Redesigning a three-helix contact surface against a glyoxalase-like protein

The target is a glyoxalase-like domain-containing protein from Nocardia, and the binder is a 92-residue minibinder.

Target sequence: MQLKEIATPQDWADTYRELFGLPYVRVTSPGYVVLPLVESVAAVNTPEPLGALVLGEMTVRGIPGPVLVREHPPRRTFLAVFDGYPDLDRTARLDRQGVDIASHRSNVILPTGFGRHTHEGRWWARAPQRDESLPLLSEIVAAVERIAS

Starting binder sequence: LFEFLSEEEKREVKKRFLKEQKERLKNLDEREKKFLKKWFKQALKVKDEKRRIALLKVVFKQFFRDSLDPDFDEIIDNFDESDFKALYKAVK

Folding the sequences together gives this model.
Amino acid sequence: MQLKEIATPQDWADTYRELFGLPYVRVTSPGYVVLPLVESVAAVNTPEPLGALVLGEMTVRGIPGPVLVREHPPRRTFLAVFDGYPDLDRTARLDRQGVDIASHRSNVILPTGFGRHTHEGRWWARAPQRDESLPLLSEIVAAVERIAS
Amino acid sequence: LFEFLSEEEKREVKKRFLKEQKERLKNLDEREKKFLKKWFKQALKVKDEKRRIALLKVVFKQFFRDSLDPDFDEIIDNFDESDFKALYKAVK
């Protein structure tokens, strides 16, 4: 069973890098698996209710990519390829909706357990797939703006 | 939580936070510094004080957010304009 084969934080980090192509994933003390947001990797964080609607919009439009749920506080994290920040006015409007964009010098904690209620308080609303490309940040931001408008 | 601290405790927490963030700002690469300076100048052009401070918060949240600091948003939400200017001076 794959769950038994992915039992340790290090096994998860290796799986994320090798199978799912998430670069530089590593284990930190005290044992969290993190995706550092370096080079072209970025993330969009939303409140949970908004994020559920955004994931639905992405699904309808055929926009792929993994989506995390954070338990406390309830949020969704959309992994992306960084293609630029929206301008300051757009970023400020997103911030008023509880939406922030993470890149450079940030980390995303990845789940190390199957299903919900992991010790990290993270799980996949949409899991990464083998050889799946991350969507562009601008695609995710556009989806967020369409829903939040 | 920050909101339950005395005024003196709040001052000390903000001072320590400022010192830590100034060190992080010194380590930004030149592209990041250029982007930060551009947005900072744009925010300062806004005449309404409330909107100006809100924009300054957005600018610095973009470069400062650290998933390991649970009080980050609460502390930065209590910054005034002089606190943001002190952070900006660390960008060279």

The structures and the binding effects described here were all computed, not measured; however plausible, they remain predictions.

The first step made the edit L28G, in the loop after the binder's first helix. Predicted binding was unchanged, and the edit was not kept. Leu28 had made only marginal contact with the target's Arg105, and Gly28 made none. Nearby, binder Arg24 moved close to Arg105, two like charges, and binder Arg65 lost its salt bridge with target Asp100. Leu28 probably had little contact to lose.

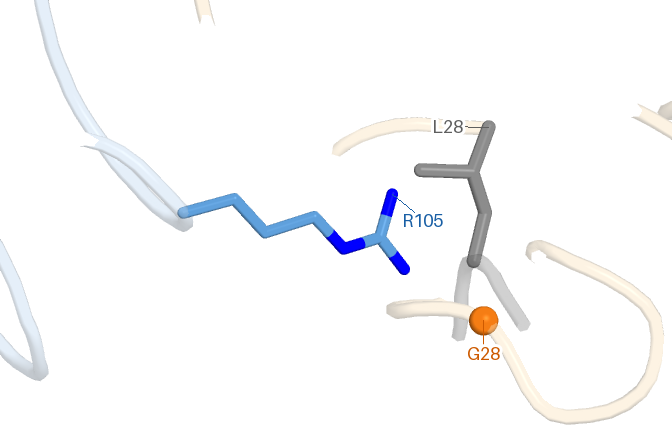
Close-up of L28G, with the old side chain in gray, the new one in orange and the target's Arg105 in blue. Throughout, dashed lines are the polar contacts of just the one model drawn; the description keeps to bonds found in a majority of the models.

The second step made L68E, in the loop after helix 3. The design ranked higher than the parent, and the edit was carried forward. Leu68 had no steady contact with the target. Glu68 formed salt bridges with target Arg70 and Arg122 and lay against Ile109, while the backbone of binder Ser67 gained a hydrogen bond to Arg70. An acid probably suits this spot because the target is basic here.

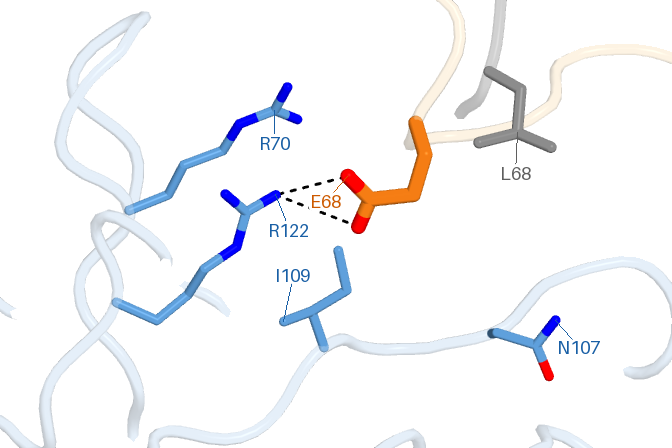
Close-up of L68E, with the old binder laid onto the new pose, near target residues Arg70, Asn107, Ile109 and Arg122.

The third step joined two edits on helix 3, V59L/F63W. It ranked far lower, and the parent stood. Val59 had nestled against target Leu88, and Phe63 had only grazed Arg105. With both replaced, the model no longer settled on a reliable placement of the binder. Both new side chains are larger, so crowding is a possible reason, but the step cannot say which edit mattered.

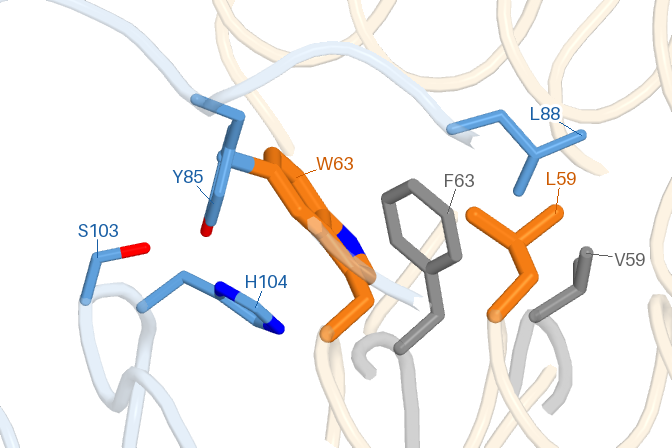
Close-up of V59L and F63W, near target residues Tyr85, Leu88, Ser103 and His104.

Next came W39M/V58N, on helices 2 and 3. Predicted binding was greatly reduced, and neither edit was kept. In the parent, Trp39 covered target Tyr85, Leu88 and Thr91, and Val58 sat against Thr91, Ala92 and Asp95. Again the edited binder had no dependable modelled position. The pair gave up a broad aromatic ring and put a polar amide in place of a greasy side chain; either change, or both, could be to blame.

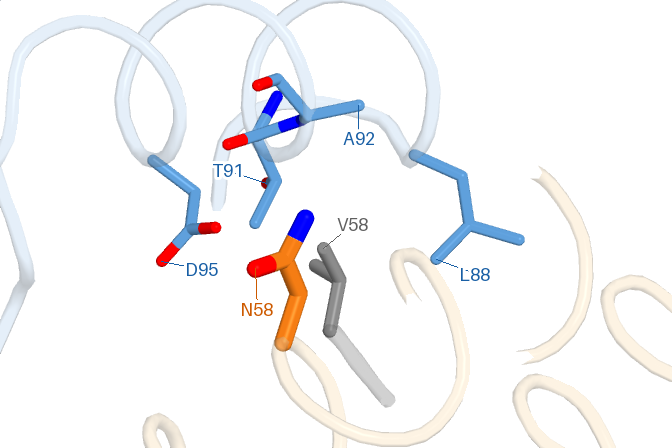
Close-up of V58N, near target residues Leu88, Thr91, Ala92 and Asp95.

The fifth step made one edit, L55W, on helix 3. It ranked far lower than the parent and was dropped. Leu55 had rested against target Leu88; with Trp55, the binder's placement became unreliable. As this edit stood alone, the drop belongs to it, and the likely reason is that the much larger ring did not fit.

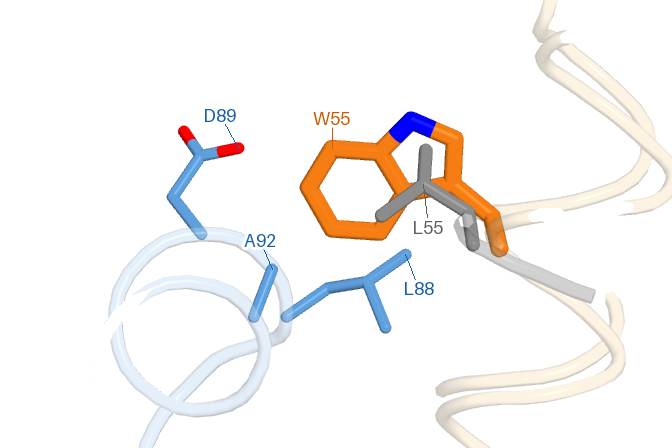
Close-up of L55W, near target residues Leu88, Asp89 and Ala92.

The sixth step was A54E/P70D, one edit on helix 3 and one in the loop beyond it. Predicted binding was improved, and both edits joined the parent. Neither original residue had held steady contact. Glu54 formed a salt bridge with target Arg96, whereas Asp70 made only slight contact with target Arg70. Binder Phe63 now lay against Tyr85, though binder Arg51 came near Arg96 and the Ser67 backbone lost its bond to Arg70. Opposite charges offer a plausible reason for the gain, but the two edits were not separated.

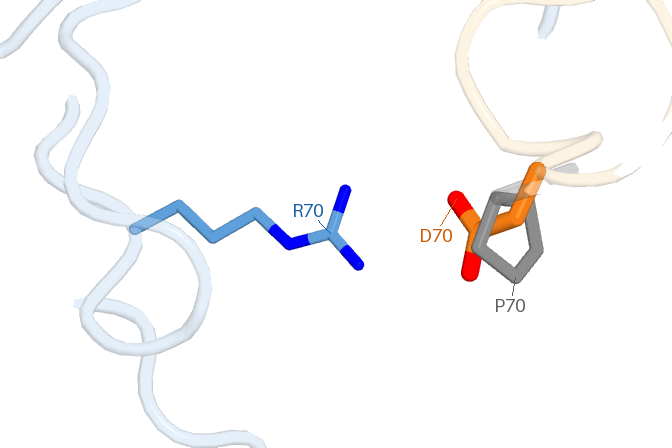
Close-up of P70D, near the target's Arg70.

Then came E32R/E68D, on helix 2 and in the loop after helix 3. The design ranked level with the parent, which stayed in place. Glu32 had contacted His104 and paired with Arg105. Arg32 instead hydrogen-bonded to Tyr85 and to the backbone of Ser103, and touched Ser103 and His104. Asp68 kept the salt bridge with Arg70 but lost Arg122 and Ile109, perhaps because its side chain is shorter. Binder Arg65 and Ser67 also lost contacts. New contacts at 32 may have offset these losses.

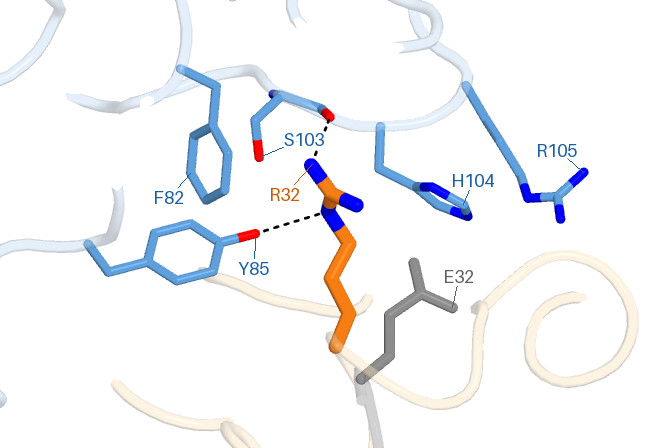
Close-up of E32R, near target residues Phe82, Tyr85, Ser103, His104 and Arg105.

The eighth step was D66E/F84M/K85L, one edit in the loop after helix 3 and two on helix 5. Predicted binding was unchanged, and none was kept. Positions 84 and 85 held no steady target contact before or after. Asp66 had lightly touched Arg105, Ser106 and Asn107; Glu66 formed a salt bridge with Arg105. Against that, Val58 lost Leu88, Arg65 lost its salt bridge with Asp95, and Glu68 lost Ile109, so gains and losses may have balanced.

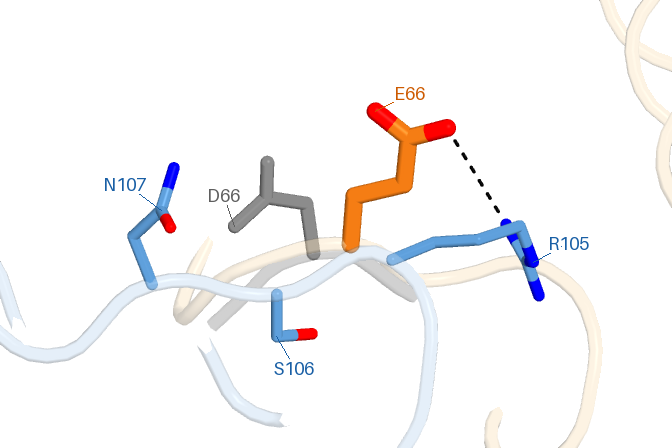
Close-up of D66E, near target residues Arg105, Ser106 and Asn107.

The ninth step paired R24Q on helix 1 with V58N on helix 3. It ranked far lower, and the parent was retained. Arg24 had made only marginal contact with Arg105, and Gln24 made none. Val58 had lain against Leu88, Thr91, Ala92 and Asp95; Asn58 kept only Ala92 and Asp95. The polar amide probably suits the greasy part of this surface poorly. V58N had now been in two heavily losing pairs, though never tested alone.

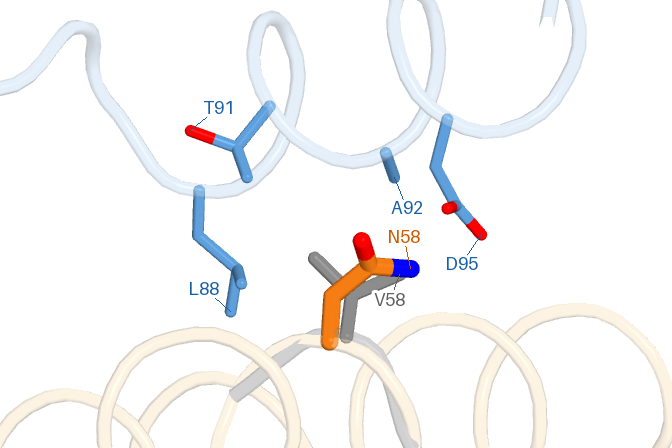
Close-up of V58N, near target residues Leu88, Thr91, Ala92 and Asp95.

Step ten made D66A/E68V, both in the loop after helix 3. The design ranked about the same as the parent, and the edits were set aside. Ala66 kept the same light contacts as Asp66. Val68, however, lost the salt bridges with Arg70 and Arg122 and the contact with Ile109, merely brushing Asn107. Gln62 and Phe63 also came away from Tyr85, and Gln62 lost its hydrogen bond to the backbone of Ile101. Glu54 gained contact with Arg96, but the contacts do not really explain why so much loss cost nothing.

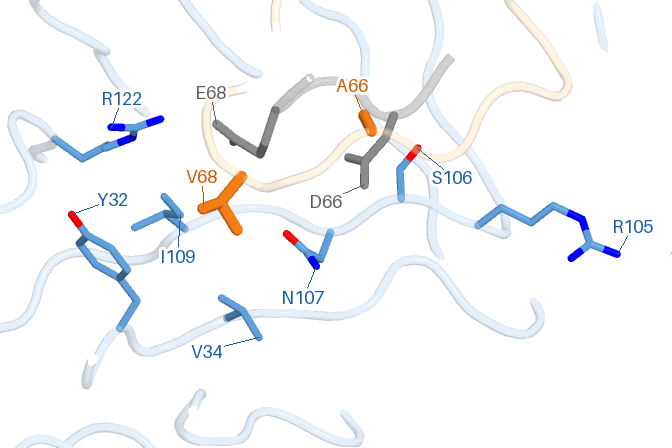
Close-up of D66A and E68V, near target residues Tyr32, Val34, Arg105, Ser106, Asn107, Ile109 and Arg122.

The eleventh step combined R24L, F35L and R65K, on helix 1, on helix 2 and in the loop after helix 3. Predicted binding was improved, and all three edits were carried forward. Arg24's slight contact with Arg105 disappeared. Phe35 had no steady contact in the parent, while Leu35 lay against Tyr85. Lys65 kept the salt bridge with Asp100 but lost the one with Asp95, and it sat near Arg75, a like charge. The new greasy contact at 35 may have helped, but the step does not isolate it.

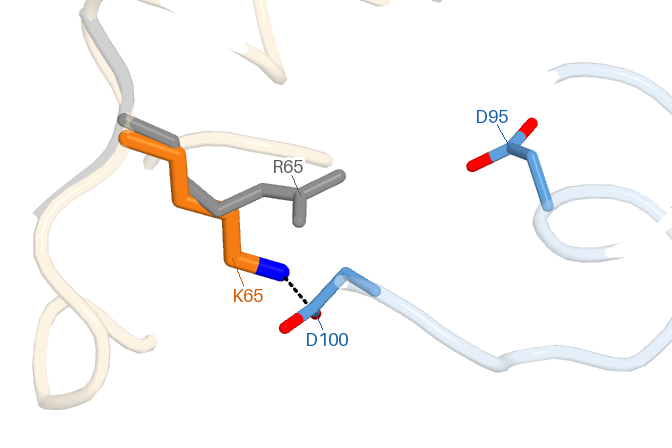
Close-up of R65K, near target residues Asp95 and Asp100.

Next, V59F on helix 3 was joined with D66N in the following loop. The result ranked far lower, and the parent stood. Val59 had rested against Leu88; Phe59 had no steady target contact, and neighboring Val58 lost Leu88 too. Asn66 kept Asp66's contact with Ser106 and added a hydrogen bond to it. The contacts therefore point to the bulkier Phe59 as the likelier problem, without proving it.

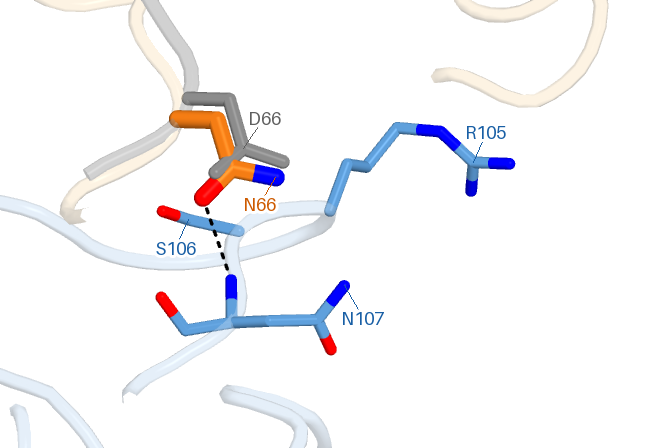
Close-up of D66N, near target residues Arg105, Ser106 and Asn107.

The thirteenth step changed three neighbors in the loop after helix 3, K65N/S67Y/E68I. Predicted binding was greatly reduced, and none was kept. Lys65 had paired with Asp100; Asn65 only skimmed Arg105. Ser67 had hydrogen-bonded to Asn45 and, through its backbone, to Arg75 and Ser106; Tyr67 held nothing. Glu68 had bridged Arg70, Arg75 and Arg122 and touched Val108 and Ile109; Ile68 held nothing. Losing two charged side chains at once is a likely reason, though the edits cannot be ranked among themselves.

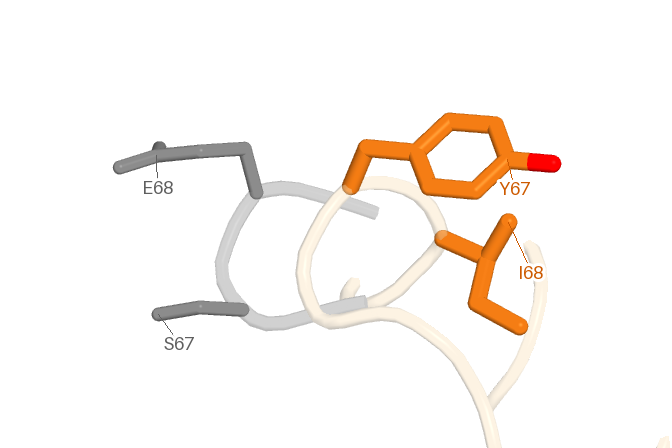
Close-up of S67Y and E68I, with the old binder laid onto the new pose and no target residue close enough to be drawn.

Step fourteen made E32L/L55V, on helices 2 and 3. The design ranked level with the parent, which was kept. Glu32 had touched His104 and paired with Arg105; Leu32 gave up that charge pair but reached Tyr85 as well as His104. Val55 still met Leu88, as Leu55 had. Arg51 lost a salt bridge with Asp89, and Val58 lost Leu88. Greasy contact at 32 may have made up for the lost charge.

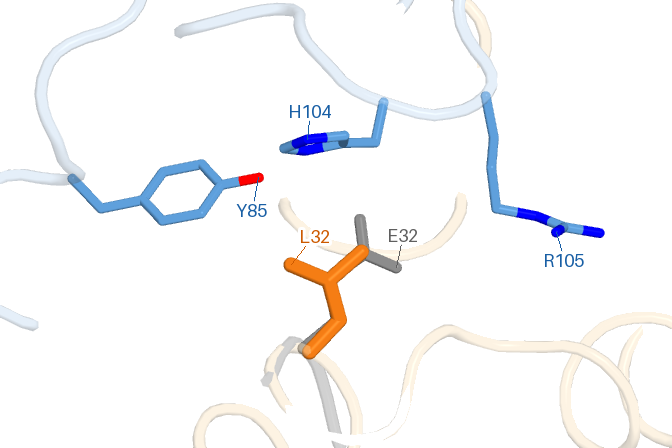
Close-up of E32L, near target residues Tyr85, His104 and Arg105.

The fifteenth step was the single edit S67G, in the loop after helix 3. Predicted binding was unchanged, and the edit was not adopted. Gly67 lost the hydrogen bond to Asn45 but kept both backbone hydrogen bonds, to Arg75 and Ser106. Glu68 lost its contact with Val108. The backbone, which any residue has, seems to matter more here than the serine side chain.

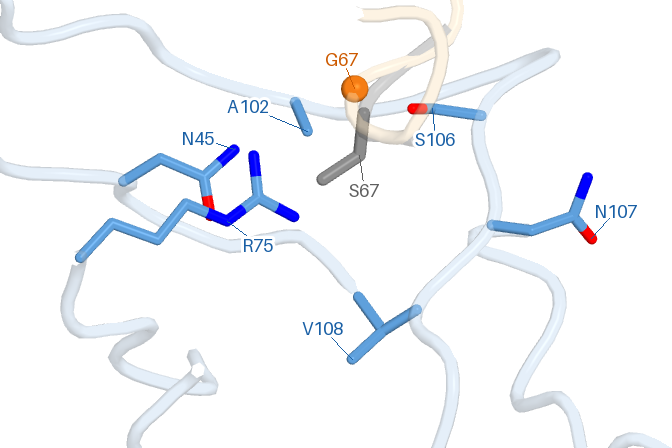
Close-up of S67G, near target residues Asn45, Arg75, Ala102, Ser106, Asn107 and Val108.

Then came L35M/K61I, on helices 2 and 3. It ranked about the same, and the parent remained. Met35 lost Leu35's contact with Tyr85, and Ile61 traded a salt bridge with Asp95 for a glancing touch. Those losses would suggest weaker predicted binding, so the contacts do not explain the result.

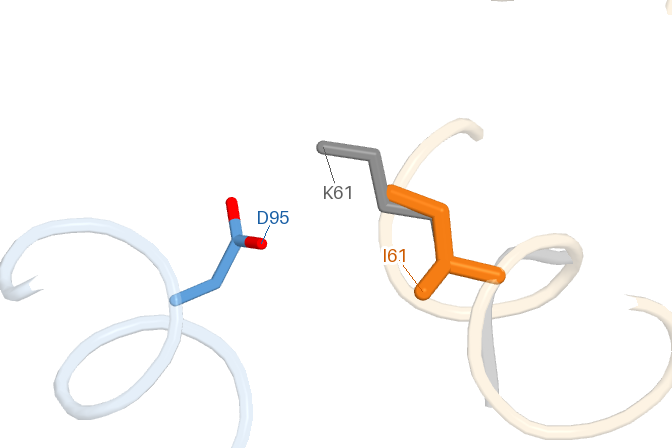
Close-up of K61I, near the target's Asp95.

The seventeenth step made I53M/F64L, both on helix 3. The design ranked higher than the parent, and both edits were kept. Position 53 had no steady target contact before or after. Phe64 had none either, while Leu64 lightly touched Ser103 and Arg105. The Lys65 backbone gained a hydrogen bond to Ser103, and Glu68 lost Val108. These small changes explain the improvement only weakly.

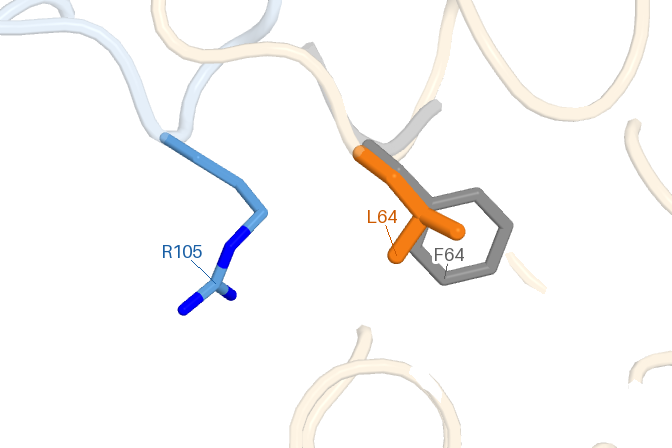
Close-up of F64L, near the target's Arg105.

The eighteenth step joined L55M on helix 3 with K65L and E68R in the loop after it. Predicted binding was greatly reduced, and the parent stood. Met55 still met Leu88. Leu65 lost the salt bridge with Asp100 and the backbone bond to Ser103, and Arg68 lost every contact Glu68 had made, including salt bridges with Arg70, Arg75 and Arg122. A likely reason is that Arg68 put a positive charge where the target is already positive, but the three edits came together.

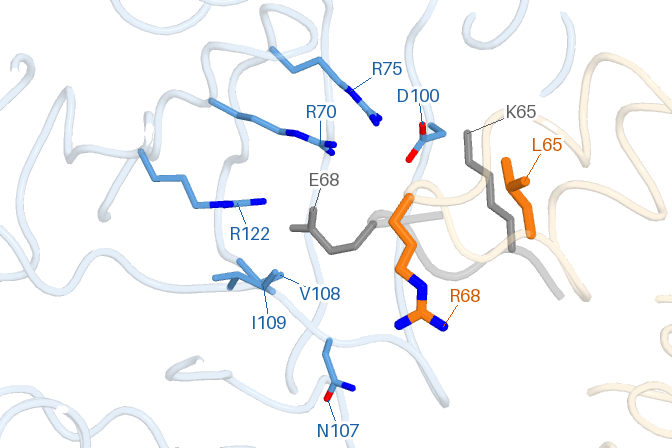
Close-up of K65L and E68R, near target residues Arg70, Arg75, Asp100, Asn107, Val108, Ile109 and Arg122.

That was the last step. The best design was therefore the parent left by step seventeen, carrying R24L, F35L, I53M, A54E, F64L, R65K, L68E and P70D. It ranked far higher than the starting design, and its modelled interface was a confident one.

Final binder sequence: LFEFLSEEEKREVKKRFLKEQKELLKNLDEREKKLLKKWFKQALKVKDEKRRMELLKVVFKQFLKDSEDDDFDEIIDNFDESDFKALYKAVK

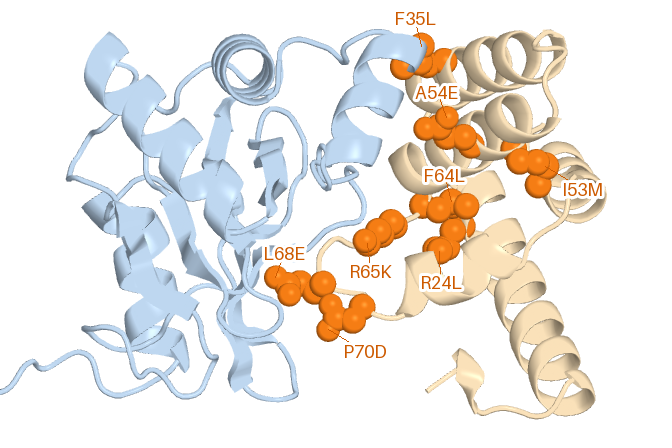
The whole final complex, with the target in pale blue, the binder in pale orange and the side chains that differ from the start as orange spheres.

For this target, the predictions favor a greasy center flanked by matched charges. At the center, Trp39, Leu55, Val58 and Val59 of the binder gather around target Leu88, with Trp39 also covering Tyr85. Position 55 wants a modest greasy side chain: Val was tolerated, and Trp alone was very costly. Val looks best at 58 and 59, since Asn at 58 and Leu or Phe at 59 appeared only in heavily losing steps, though always with other edits.

Around the center, charge should oppose charge. Glu68 faces target Arg70, Arg75 and Arg122, and its arrival is the clearest single gain. Asp there held level, and so did Val alongside D66A, so an acid is favored rather than strictly required; a basic residue is best avoided. Glu54 suits Arg96, with the doubt that it arrived together with Asp70. A basic residue at 65 suits Asp100, since Asn and Leu appeared there only in losing groups.

Other positions are more forgiving. Glu, Arg and Leu all served at 32, and Gly replaced Ser at 67 without cost, where the backbone does most of the bonding. The predictions warn most against excess bulk near Leu88, a polar amide at 58 and the loss of several charged loop contacts at once.